# Minibinder substitutions against ribosomal-protein-alanine N-acetyltransferase

The target was ribosomal-protein-alanine N-acetyltransferase from an Acetobacteraceae bacterium.

Target sequence: MILKSEVEKEKRIMRPICMAHVPLLALIDEKCFASDLCWSADLFRSVLETGGWGEFLMLAEMPIGFYLCRSVAGETEILTLGILPEFQGKGLGKYLMESLFKGAKSYKAEEIFLEVEESNFAARRLYQNSGFKILGRRADYYGKGRDAFVMGFRPVWPE

Starting binder: MDLEAVIAAFSADLKPSQVELVREYVEALPDEKIKEAYREVRRELRKNDPDWERVKEIFKKYLGL

In silico complex, binder last:
């Protein structure tokens, strides 16, 4: 009866992603996204080699989610973000976003941007609850009839 | 600033031919112009209907062409 939920509450930490983690990252990504949206290991490697940064969300030494960003000229882009399906709906997205914002602060982000599929209501809600606003819409971005919203957030960092 | 990271960031969601042009432009930019060019190019690309000709005009502006 006891309980993934008790473990989840006790032992969540964020761990930086490095190049050695690319196979693990690709494995988690594959479990989070449909096959047409998954990144290849080569794409993950390329992003990390060109200045991408991110963290695993760890629960009891198990990686259960991740995010990957890029930061240039005071702008941070969330490139991908996923939580394993069995761990969704438990407040872990908020925890992950809080850590992402600490990283973006360290890069002195003035704005944070992302694209999200219009039909991905859970992700859109997470981002809206984190302070993101819809800035625009890209028709057919993910394929015919599959539009993206462009969302942005202008943080006010604590002193 | 890592030039390859900057080129990759400029090039998000672009076609391979567009990426090659971005590389050429970014490699030619004076270092002190790169950040402002980046912000202006990305602002254009985030519009509902981005205009690739406008993106090229932005690069030419920062190159003095």
């Amino acid at each position: 009866m006891i309980l993934k939920s008790e473990v989840e509450k006790e032992k969540r930490i964020m761990r930086p992603i490095c190049m050695a983690h690319v196979p693990l990252l690709a494995l988690i990504d594959e479990k989070c996204f449909a096959s047409d949206l998954c990144w290849s290991a080569d794409l993950f490697r390329s992003v990390l080699e060109t200045g991408g940064w991110g963290e695993f969300l760890m629960l009891a030494e198990m990686p259960i989610g991740f995010y990957l960003c890029r930061s240039v000229a005071g702008e941070t882009e969330i490139l991908t973000l996923g939580i394993l399906p069995e761990f969704q709906g438990k407040g872990l997205g908020k925890y992950l976003m809080e850590s992402l914002f600490k990283g973006a602060k360290s890069y002195k982000a003035e704005e944070i941007f992302l694209e999200v599929e219009e039909s991905n209501f859970a992700a859109r809600r997470l981002y809206q609850n984190s302070g993101f606003k819809i800035l625009g819409r890209r028709a057919d971005y993910y394929g015919k009839g599959r539009d993206a919203f462009v969302m942005g957030f202008r943080p006010v960092w604590p002193e | 600033m890592d030039l390859e990271a900057v080129i990759a960031a400029f090039s998000a969601d672009l076609k391979p031919s567009q990426v090659e042009l971005v590389r050429e432009y970014v490699e030619a930019l004076p270092d002190e112009k790169i950040k402002e060019a980046y912000r202006e190019v990305r602002r254009e690309l985030r519009k509902n209907d981005p205009d690739w000709e406008r993106v090229k005009e932005i690069f030419k502006k920062y190159l003095g062409l």

Every structure and binding verdict here came from computation, not measurement.

## 1. A9I+R39E

The model indicated that A9I+R39E weakened the interface, and it could not place the mutant reliably. The binder's A9 had rested against target R70 and V72, while its R39 hydrogen-bonded to the target's A73 backbone and formed a salt bridge with E110. Isoleucine may have crowded the first site, and glutamate would put like charges together at the second. Either could explain the loss.

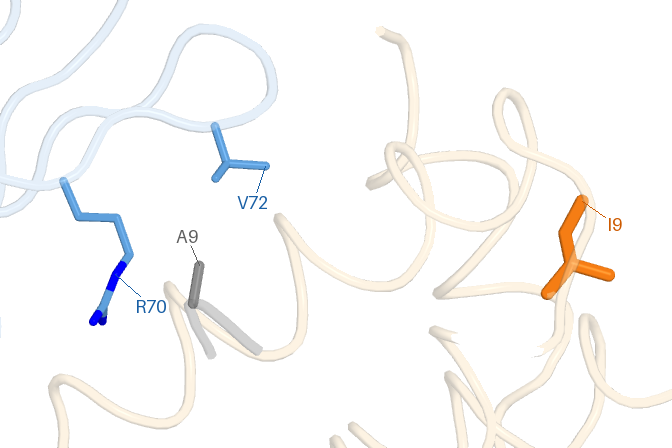
A9I overlaid on the earlier pose near target R70 and V72, with the old side chain gray, the new one orange and target residues blue. Each close-up shows one of several predicted models, with close polar atoms joined by dashes; some don't hold up in repeat predictions, and the text doesn't count them.

## 2. A9E+R42Q+L45K

Relative to the baseline, A9E+R42Q+L45K gave a poorer predicted binder, with no dependable pose. Neutral glutamine could not reproduce the salt bridge from binder R42 to target E77. Lysine brought a positive charge to where L45 had grazed target R138, and position 9 again became bulkier. Their separate costs remained unknown.

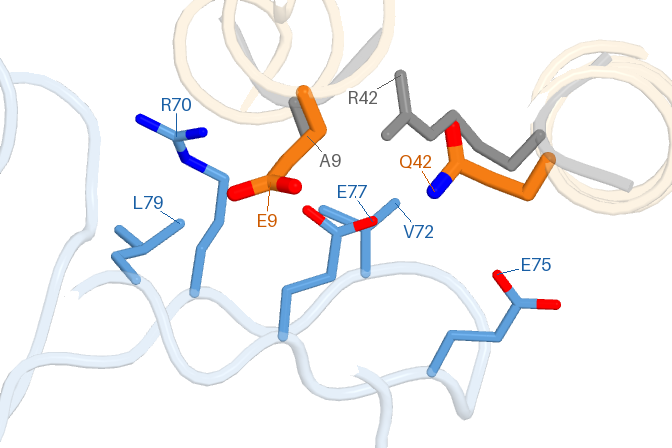
A9E and R42Q superimposed on the earlier pose, with target R70, V72, E75 and E77.

## 3. Y38M

The computed binding verdict on Y38M was worse, and the binder's placement became uncertain. Its Y38 had lain against target V72 and E75. This single substitution suggested that a flexible methionine could not stand in for the flat aromatic ring.

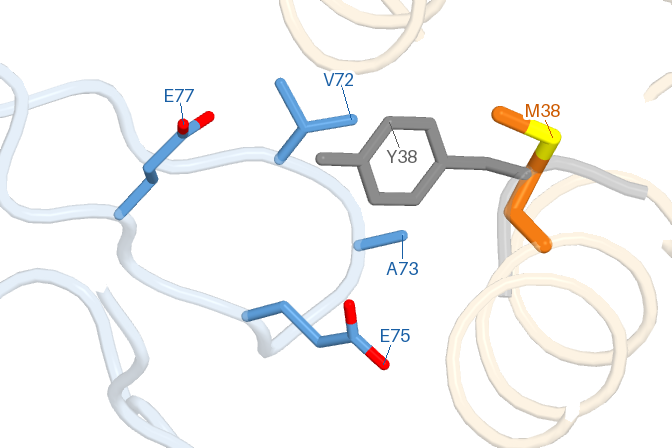
Y38M beside target V72, A73, E75 and E77.

## 4. A5N+Y62G

With A5N+Y62G, predicted affinity increased, and this mutant became the baseline. In the binder's first helix, N5 kept alanine's contact with target T50 and added a hydrogen bond to the G51 backbone. Binder N48 also shifted its hydrogen bond from the backbone of target R137 to that of A139. Position 62, in the fourth helix, made no lasting target contact before or after. The new amide offered a plausible explanation, but it was not tested alone.

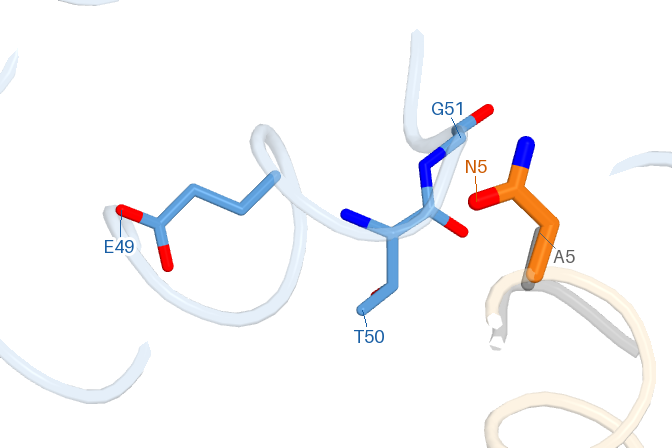
A5N alongside target E49, T50 and G51.

## 5. A8L+Y38W

A8L+Y38W yielded a much looser predicted binder that could not be positioned with confidence. Binder A8 had touched target T50, and Y38 had fitted against V72, A73 and E75. Both side chains grew, so crowding was possible at either site. Together with Y38M, this hinted that tyrosine's particular shape mattered, although leucine might have been responsible here.

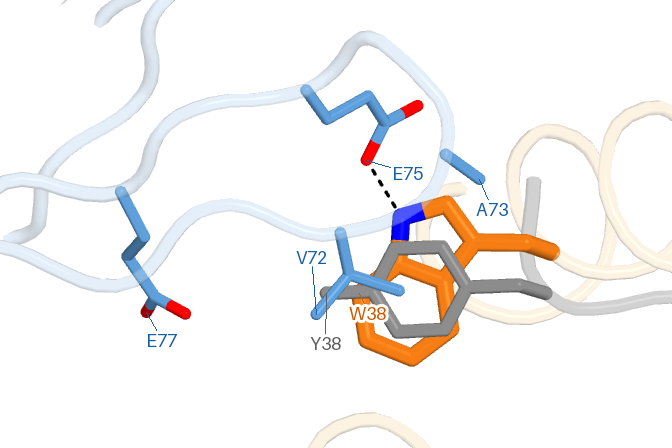
Y38W next to target V72, A73, E75 and E77.

## 6. K35R+K47L+N48D

According to the model, K35R+K47L+N48D strengthened the interface, and all three were carried forward. Binder R35 leaned on target A73 as lysine had, and position 47 still only brushed R138. In the same loop, D48 kept the hydrogen bond to the target's A139 backbone and gained contact with R138. Removing a positive charge and adding a negative one near that arginine probably helped, though no substitution was isolated.

Elsewhere, binder N5 left target T50 and G51 to hydrogen-bond with R70 and the S71 backbone, and binder A9 drew away from R70.

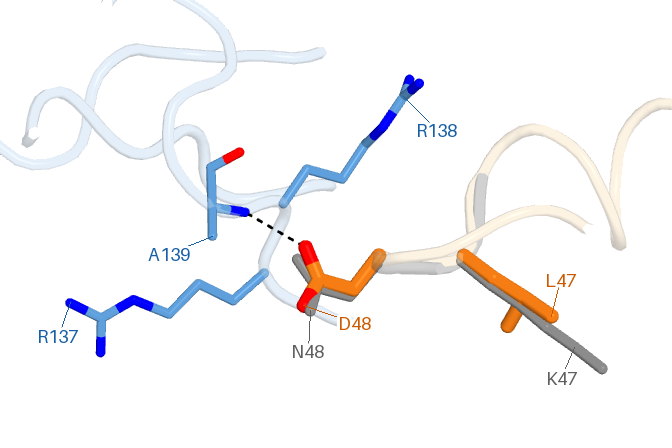
N48D and K47L near target R137, R138 and A139.

## 7. N5S+L45I+K56R

Against the new baseline, N5S+L45I+K56R made a far poorer predicted binder, with no trustworthy pose. Serine may have been too short for binder N5's bonds to target R70 and S71. Binder L45 had hydrogen-bonded to target R138 through its own backbone, which a beta-branched isoleucine might have disturbed. K56 had no persistent target contact.

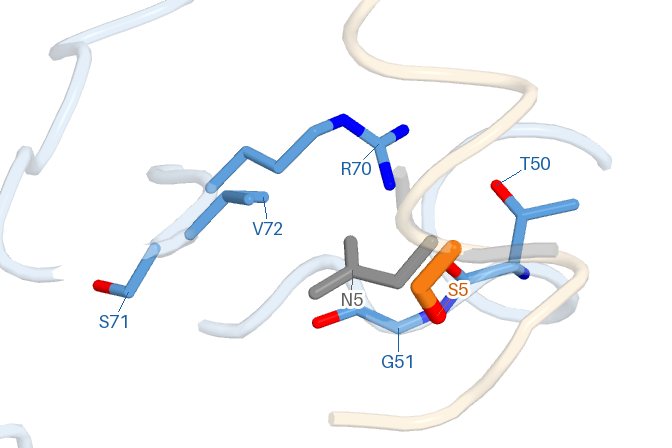
N5S laid onto the earlier pose among target T50, G51, R70, S71 and V72.

## 8. R35E+R39E

Modelled binding worsened sharply with R35E+R39E, and no reliable complex emerged. Both arginines, in the binder's third helix, had contacted target A73. R39 had also bonded to that residue's backbone and lain against E75. Glutamate could not donate that hydrogen bond, and two new acids near target E75 and E110 probably met repulsion.

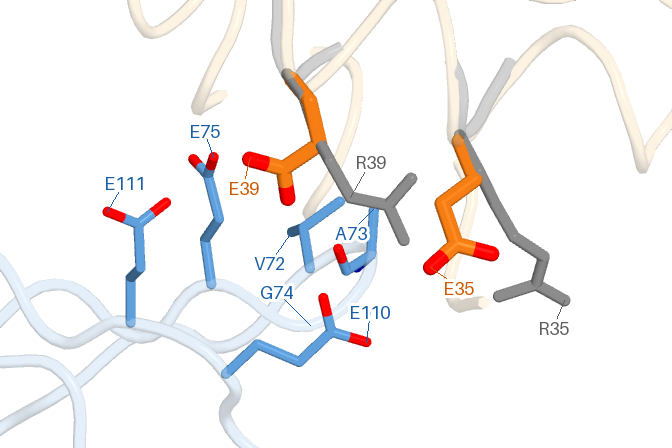
R39E and R35E overlaid on the earlier pose, with target A73, E75, E110 and E111.

## 9. N5Q+R42H

As a result of N5Q+R42H, expected affinity fell steeply and the binding mode became uncertain. Glutamine kept the amide at binder position 5, but its extra carbon may have misaligned the bonds to target R70 and S71. Histidine, shorter than arginine and mostly neutral, was a doubtful partner for target E77. Either could have done the damage.

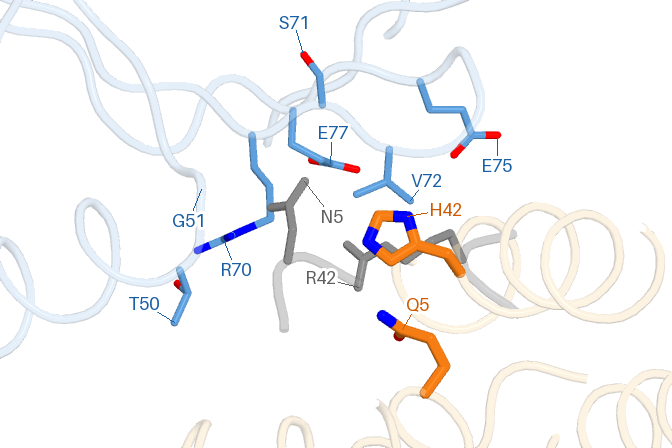
N5Q and R42H superimposed on the earlier pose, with target R70, S71, E75 and E77.

## 10. A9G

A9G produced a tighter predicted binder and became the baseline. Like alanine, glycine made only glancing contact with target R70, and binder Y38 lost its contact with target E75. These contacts did not explain the gain. Removing the methyl group may have eased the helix's approach, consistent with the losses in mutants carrying larger residues here.

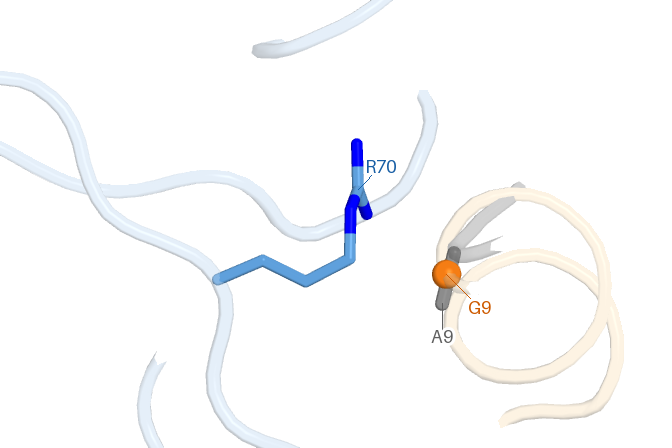
A9G opposite target R70.

## 11. D13I

The model showed D13I greatly weakening the interface. Binder D13 had begun near the like charge of target E115, hydrogen-bonded to Y141, but in the baseline it formed a salt bridge with R138. Isoleucine scarcely reached that arginine, and binder D48 lost its hold on both R138 and A139. Binder Y38 regained target E75 and R39 paired with target E111, without making up the loss. The aspartate thus appeared to help secure the whole patch around R138.

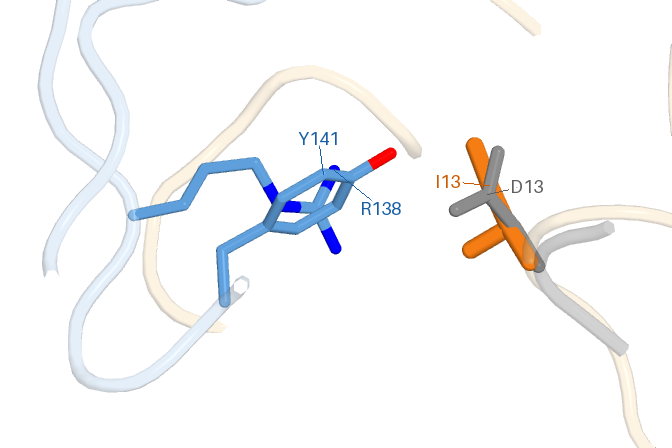
D13I with target R138 and Y141.

## 12. L21V+L65Q

Compared with the baseline, L21V+L65Q gave a better predicted binder, and both were kept. Neither position 21, in the binder's second helix, nor its C-terminal position 65 made sustained target contact before or after. The contacts offered no explanation, though an indirect effect on the binder's fold was possible.

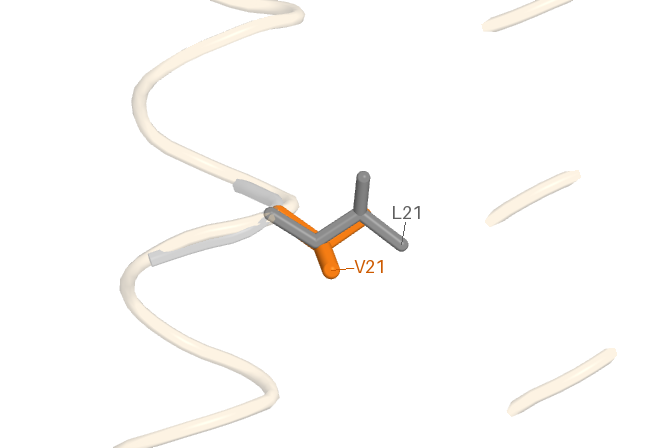
L21V, with no target residue close enough to draw.

## 13. G9Q+L45D

The computed verdict on G9Q+L45D was much worse, with no convincing placement. Glutamine returned bulk to binder position 9, near target R70. Aspartate at position 45 might have attracted target R138, but it is a poor helix former and may have displaced the binder backbone that bonded to that arginine. The two effects could not be separated.

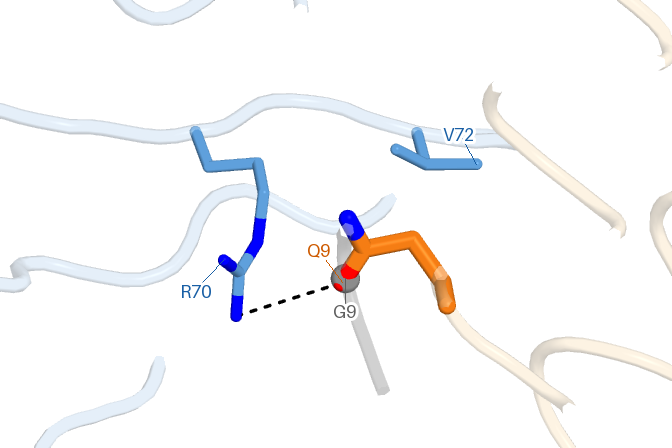
G9Q near target R70 and V72.

## 14. R46L

With R46L, predicted affinity dropped markedly, and the model no longer settled on a pose. Binder R46 had formed salt bridges with target E75 and E77 while lying against F113 and V150. Leucine offered hydrophobic surface but neither the charge nor the reach, so this site appeared to need more than nonpolar contact.

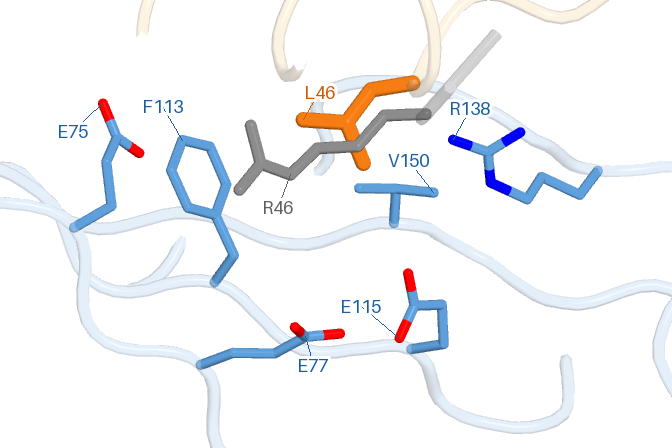
R46L among target E75, E77, F113 and V150.

## 15. R43A

R43A yielded a binder predicted to be about equivalent to the baseline, and it was not kept. Although it shared a helix with binder R39, R42 and R46, R43 had no stable target contact, nor did alanine. An arginine's value evidently depended on where it pointed.

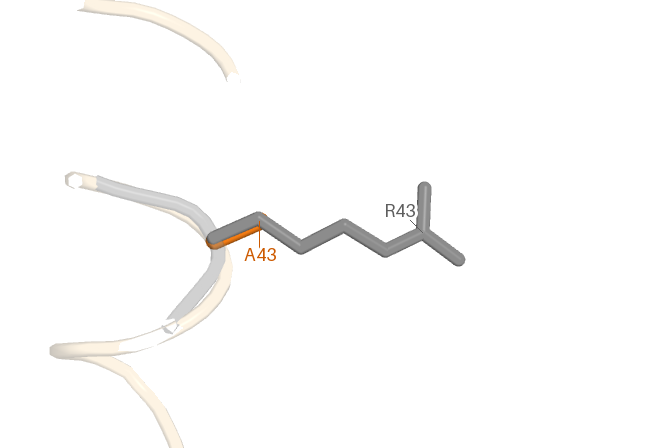
R43A, with no target residue near enough to show.

## 16. D31E+K60R

In the model, D31E+K60R left the interface essentially intact, and the baseline stayed unchanged. Both substitutions preserved charge, in the binder's third and fourth helices respectively, and neither position consistently touched the target before or after.

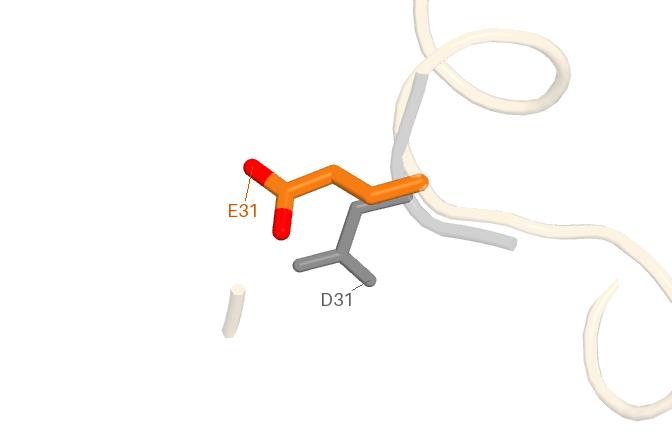
D31E, with no target residue within drawing range.

## What the predictions favored

The best design was mutant 12, which carried A5N+A9G+L21V+K35R+K47L+N48D+Y62G+L65Q. Its predicted binding was far better than that of the starting binder, and its interface was modelled with confidence.

Final binder: MDLENVIAGFSADLKPSQVEVVREYVEALPDEKIREAYREVRRELRLDDPDWERVKEIFKKGLGQ

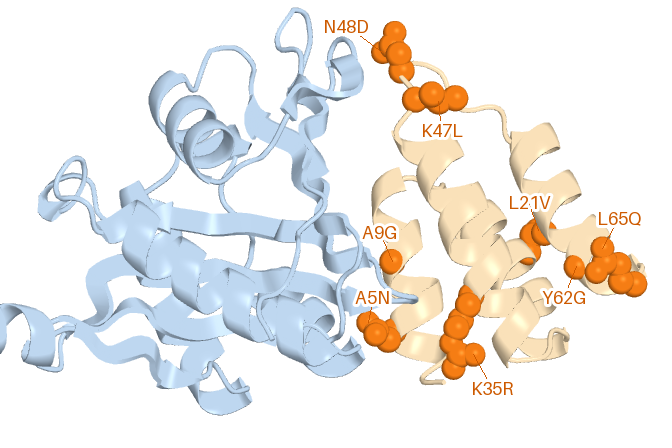
The final complex, with the target pale blue, the binder pale orange and side chains that differ from the start as orange spheres.

The predictions favored long, positive side chains along the binder's third helix, with R46 pairing with target E75 and E77, R42 with E77, and R39 with E110 and the A73 backbone. Beside them, binder Y38 lay against target V72 and A73, and R35 against A73. Around target R138 the preference was for acids, at binder positions 13 and 48, with L45 contributing a backbone hydrogen bond. The first helix did best with asparagine at position 5, bonding to target R70 and S71, and small residues at 8 and 9.

Single substitutions argued most clearly against replacing binder D13 or R46 with an aliphatic residue, or Y38 with methionine. Evidence from combined substitutions was less direct, but it also discouraged acids at 35 and 39, bulk at 8 and 9, and replacements for N5, R42 or L45.